Nanobody mutations against a Nitrobacteraceae metallophosphoesterase

A loop tryptophan was the most distinctive residue at this site on the target, a metallophosphoesterase from Nitrobacteraceae. Histidines, tyrosines and arginines also lined the site. All structures and binding effects here were computed and would need confirming by experiment.

Target sequence: MKIWPLSDLHMELTRGWDLPGAADRPPFDVMVVAGDVMPGFARGVRWLAERVVDRPVIMVAGNHEHYGRDLDREIEKAREAATGTNVTVLQNSTAIVNGVLFLGATYWTDFDLFGTPIASMSVAAEMLNDYRKIRVDNYSRRLRPQHTLLRHRESRAFVEETLRAAPATMKRVLVTHHPVHPVGGRSRPHGHDLAGDQLAPAYMSDCSELFELGLDAAVSGHTHVSLDEIVGKTRLISNSKGYGPWTAGERWENPHFDPLFTFDI

Starting nanobody: QVKLEESGGGLVQAGGSLRLSCAASGSTFILDLMGWFRQAPGKEREFVADIRAIALTTYYADSVKGRFTIYRDNYKNTVYLQMNSLKPEDTAVYYCNAKDYDGGDEYWGQGTQVTVSS

Predicted structure:
């Protein structure tokens, strides 16, 4: 099976770039979208359905899908928009495509990357737009780190239960927005080691115990990096564009983003 | 309201080093892009380097690659430019620049003078 993975297209922050047209795309069996296409998850579903018409698309929400919206209501709207299309929205749910099990959720983080979750939650609440621009409880309250921590725990329990129950011979691909292993954070620019980044626990988690339950690949986004590495027996993939171009003809944020990248499972 | 304040400029001999700093105040939220431009007398303002908030991806003008290093502290909303092996042609006013995405909100500092003597 050939997977076409990408994420963090941030079309609202992009000038002069769009997905490759049908004639310019790589051969693929399933497209996997690890979130942050645009604000409005239902809008992103329709946007993909209009562009990728003849192959299945698996999509999770990123944090930006919820901007200006309610966390849970936007998931509901996206599922409604996906009905009758080739786009499958995953949030604590599964899909089987050509005998491969896909598990998906936004996932969020446990804030525990460095063992200081309370301090990390405080930094996140102060500094991240997620906790200013997203609502919960049917638009009545501002999102707080405690709310995303709860969602992380629910998703983690869902993934563990699903992997334990799945047939041992079935290939298993986890799709999240927030990374489930810190290996992508180790390729940082000179002077920016991961251990010194007080915001890193809000971007990623170390969920490496999941890999022992039998996970063939994990596809993620959010950190706007390119990653193709093996941890144990699990292949970790990220192909994130990031922001931009800000002006047509300028560069996008991740110079290693490859809109034609595919991998086999 | 976001305000950018540069510091660390001054006079230095060729081959010397300086570190510029730019701190953002008036917002506690991460600025998506922070960087530096410079303008020498009689020349147009030119890009020097920038750095992204999350990916920490860096870009450098060809004229400064290998000599200048940009880095940032996201918690402090502060960007730094380490300038090594300085040349007289690096003499300019250095301006901090930042973007708070979604519609292209852009901020500029007042500038700090860097003078490299031969």

Residues were numbered sequentially along each chain, with no antibody scheme. At the start, the binder's CDR1 lay against target M127 and R132, CDR2 reached H224 and R251, and CDR3 touched the tryptophan, W246. Each step mutated the best design so far, called the baseline, and was compared with it.

1. I30L, in CDR1, was predicted to enhance binding. Like the isoleucine, leucine packed against target M127 and L199 and made a backbone hydrogen bond with M127. The contacts were unchanged, though the different branching may have suited this hydrophobic patch better. L30 joined the baseline.

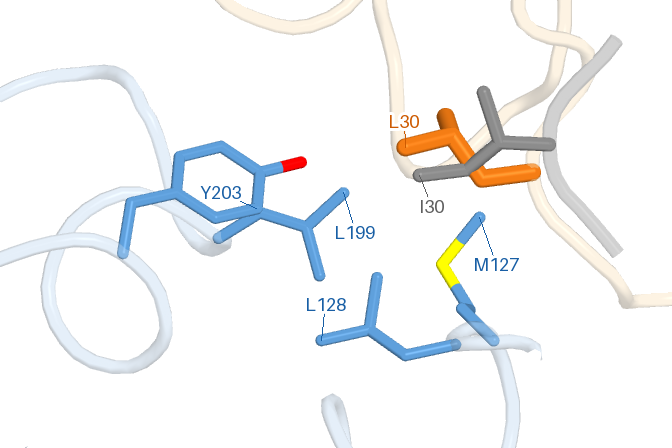
I30L beside target M127, L128, L199 and Y203, with the old side chain gray, the new one orange and target residues blue. Only one of the repeated predictions is pictured each time, with dashes for its possible hydrogen bonds; the text counts only contacts that most of the models share.

2. With G104R, in CDR3, modelled target engagement improved over the baseline. The glycine had made no stable contact, and the arginine only came near target R15, a like charge. The contacts did not explain the gain. R104 was kept.

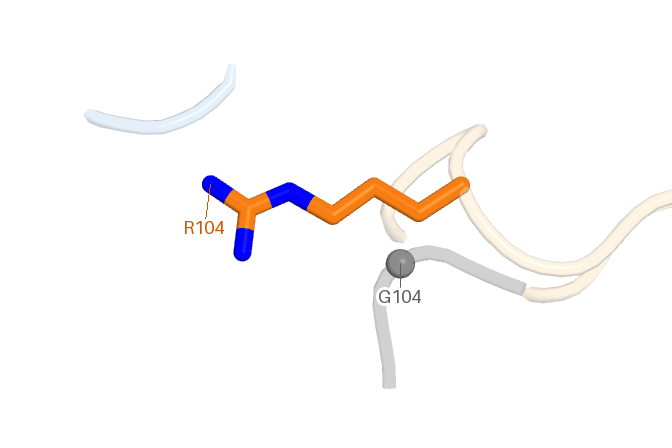
G104R, with no target residue near enough to be drawn.

3. Together, the CDR3 mutations K99I and G103Y sharply decreased predicted affinity. Binder K99 had lain against target W246, whereas isoleucine found no lasting partner. The tyrosine reached target K133, where glycine had only grazed W246. Binder contacts with target P189, R251 and H192 also disappeared. Neither mutation could be blamed individually, and both were dropped.

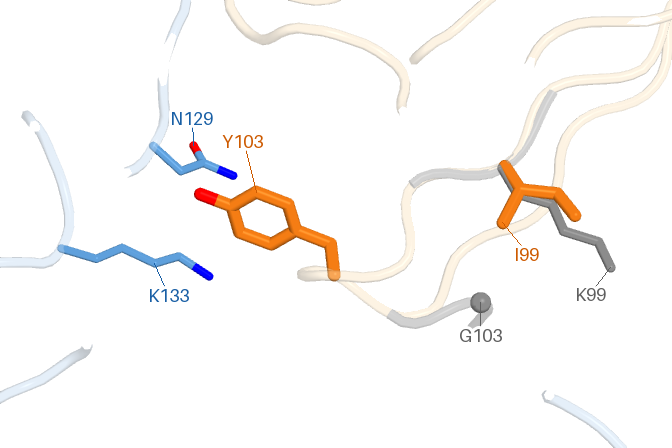
K99I and G103Y near target N129 and K133, with the old binder overlaid on the new pose.

4. Y101G, in CDR3, was expected to weaken binding. The tyrosine had packed against target L13, H64, Y67 and Y243, with a backbone hydrogen bond to W246. Glycine made just a backbone bond to H64. Removing the whole side chain probably left a gap or loosened the loop, and Y101 stayed.

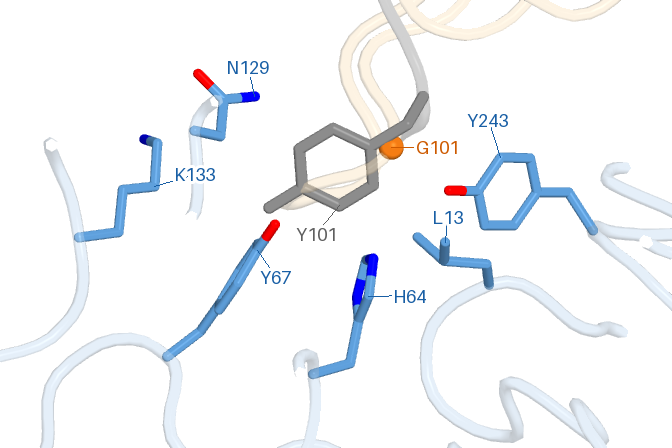
Y101G among target L13, H64, Y67 and Y243.

5. With T57L in CDR2 and D100E in CDR3, predicted engagement faded greatly. Binder T57 had brushed target E253 and P255, while leucine brushed H224. Binder D100 had lightly touched target N129 and W246, and glutamate held no stable contact. Next to position 57, binder L56 lost its packing on target R188, P189 and H192, suggesting a disturbed CDR2. The two effects could not be separated, and the pair was discarded.

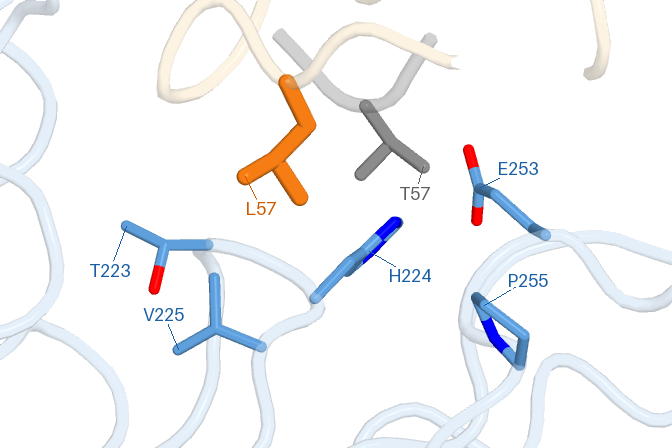
T57L near target T223, H224, V225, E253 and P255.

6. Following K99R alone, the binder was predicted to bind less tightly. Both lysine and arginine kept a positive charge and rested on target W246, so the contacts offered no clear reason for the loss. The baseline was unchanged.

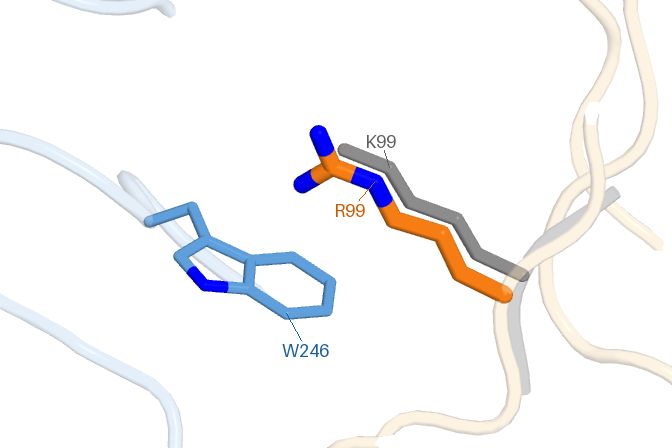
K99R beside target W246.

7. A55G, in CDR2, combined with K99R was predicted to enhance binding. The pose shifted. Alanine had packed on target H224, whereas the glycine backbone formed hydrogen bonds with target R188 and Y203. Binder R99 lay on W246 as before. In CDR1, T28 gained a backbone bond to target R132, F29 reached K133 and D32 bonded to Y243, while L30 lost its backbone bond to M127 and its contact with L199.

Because K99R alone had fared worse, the gain pointed to A55G, which plausibly let the backbone approach more closely. Both mutations entered the baseline.

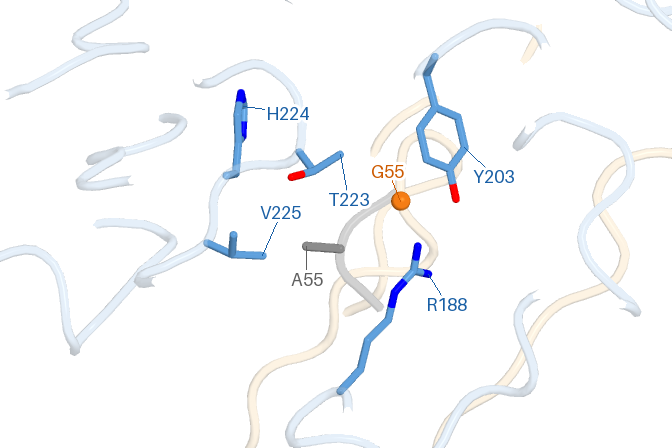
A55G near target R188, Y203, T223, H224 and V225.

8. G55M reduced modelled engagement relative to the new baseline. Methionine packed against target G185, M204 and T223 but gave up the backbone bonds to R188 and Y203. The pose moved, and CDR1 regained several of its earlier contacts. As with alanine, a side chain here seemed to obstruct the close backbone fit. G55 stayed.

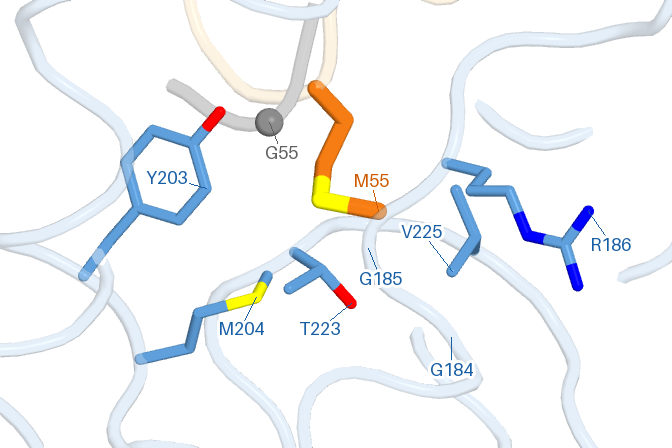
G55M among target G185, Y203, M204 and T223.

9. F29S, in CDR1, greatly decreased predicted affinity. The phenyl ring had packed against target N129, R132 and K133, while serine offered only a hydrogen bond to N129. Arginine and lysine have long aliphatic stems that can support a ring, and one polar bond apparently could not replace that surface. F29 was retained.

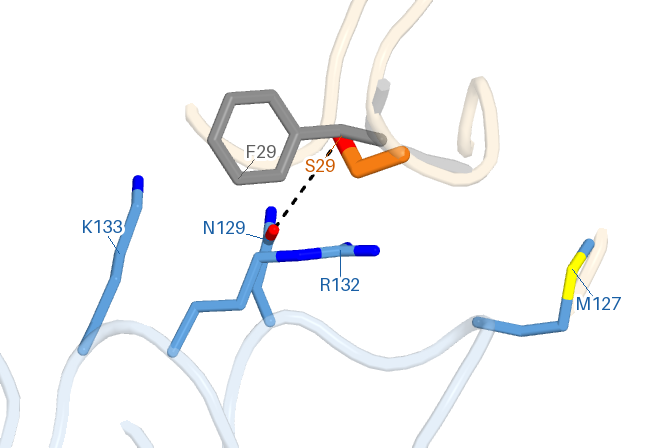
F29S beside target M127, N129, R132 and K133.

10. D102A, in CDR3, was expected to weaken binding. Aspartate had only skimmed target L13 and H64, and alanine skimmed K133. Farther away, binder T28, F29 and D32 lost the contacts gained in step 7. The effect may therefore have been indirect, through the seating of the loops. The mutation was dropped.

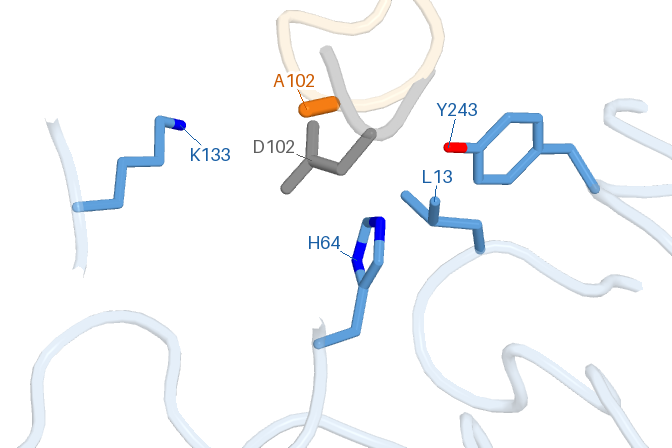
D102A near target L13, H64, K133 and Y243.

11. With T28D, in CDR1, predicted engagement remained about steady. Both residues bonded to target R132 through their backbone, which probably made the side chain less important. The added negative charge formed no salt bridge, and T28 stayed.

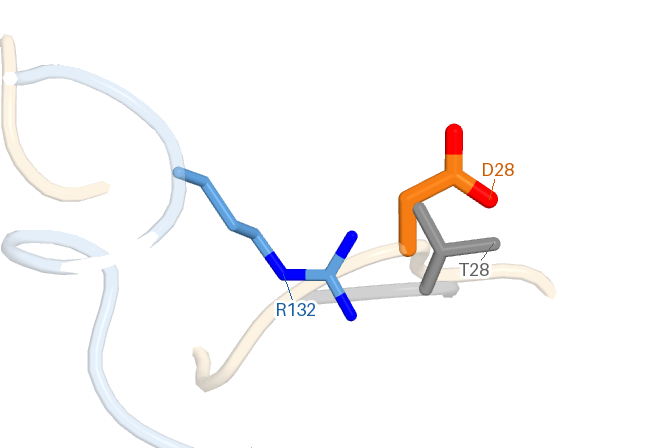
T28D beside target R132.

12. Following R52N, in CDR2, the binder was predicted to bind far less tightly. Arginine had hydrogen-bonded to target H224 and the H222 backbone while packing on H224 and E253. Asparagine bonded to E253 and the T223 backbone instead. The pose shifted, and binder F29 left target R132 and K133. The shorter, neutral side chain probably could not span the same partners or complement the acidic E253. R52 was kept.

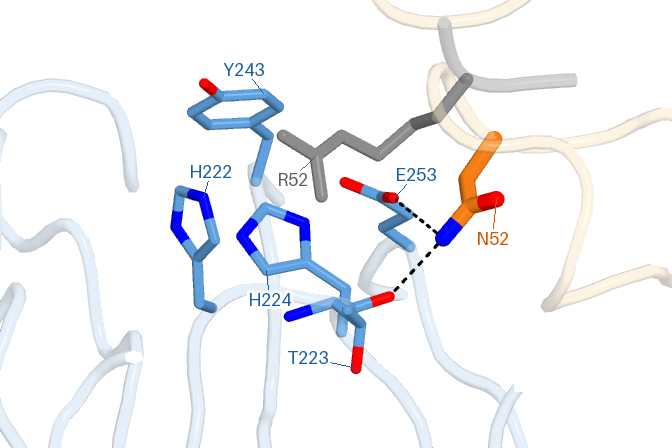
R52N among target H222, T223, H224 and E253.

13. Y101F was predicted to make little difference to binding. In the current pose, the tyrosine lay against target Y67, N129 and K133, and phenylalanine kept the first two. The hydroxyl appeared dispensable, but the baseline retained Y101.

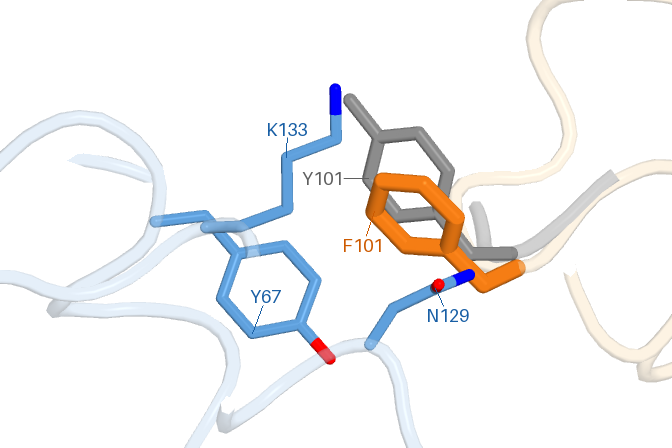
Y101F beside target Y67, N129 and K133.

14. Y101N gave modelled engagement comparable to the baseline. Asparagine packed only on target N129, losing Y67 and K133, while binder D102 gained a salt bridge with K133 that may have compensated. A ring thus seemed optional in this pose, although glycine had been costly in the earlier one. The mutation was not adopted.

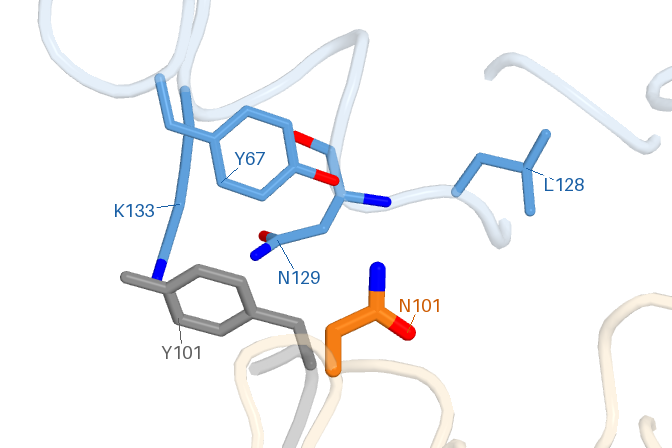
Y101N near target Y67, L128, N129 and K133.

15. T57L on its own sharply decreased predicted affinity. Threonine had hydrogen-bonded to the target T223 backbone and packed on V225, whereas leucine made only glancing contact with either. The salt bridge from binder D50 to target R251 also broke. A small polar residue appeared to fit here better than a bulkier hydrophobic one, consistent with step 5. T57 stayed.

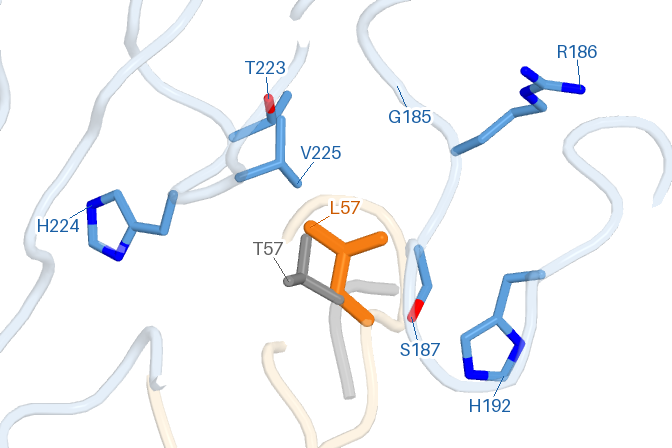
T57L near target T223, H224 and V225.

The best design overall came from step 7 and carried I30L, A55G, K99R and G104R. It was predicted to bind far better than the starting nanobody, with a confidently modelled interface.

Final nanobody: QVKLEESGGGLVQAGGSLRLSCAASGSTFLLDLMGWFRQAPGKEREFVADIRAIGLTTYYADSVKGRFTIYRDNYKNTVYLQMNSLKPEDTAVYYCNARDYDGRDEYWGQGTQVTVSS

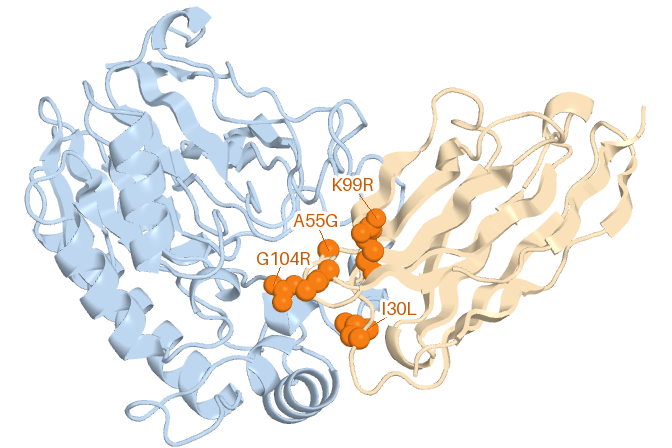
The final complex, with the target pale blue, the binder pale orange and side chains that differ from the start as orange spheres.

The predictions favored a binder that fitted CDR2 closely against the target's H222 to V225 loop. That meant a long, basic R52 reaching target H222, H224 and E253, a glycine at 55 bonding to R188 and Y203, and a small polar T57 against T223 and V225. Binder D50 paired with target R251 and Y59 covered E253 to H256, though neither was varied. In CDR1, the predictions favored aromatic F29 against target R132 and K133, and leucine at 30 beside M127.

In CDR3, the best design rested a long basic side chain at 99 on target W246, with no evidence that arginine beat lysine. D102 and R104 were preferred despite little direct contact. Position 28 tolerated aspartate, and 101 tolerated phenylalanine or asparagine. The predictions argued against added bulk at 55 or 57, shortening 29 or 52, and stripping 101 to glycine or 102 to alanine.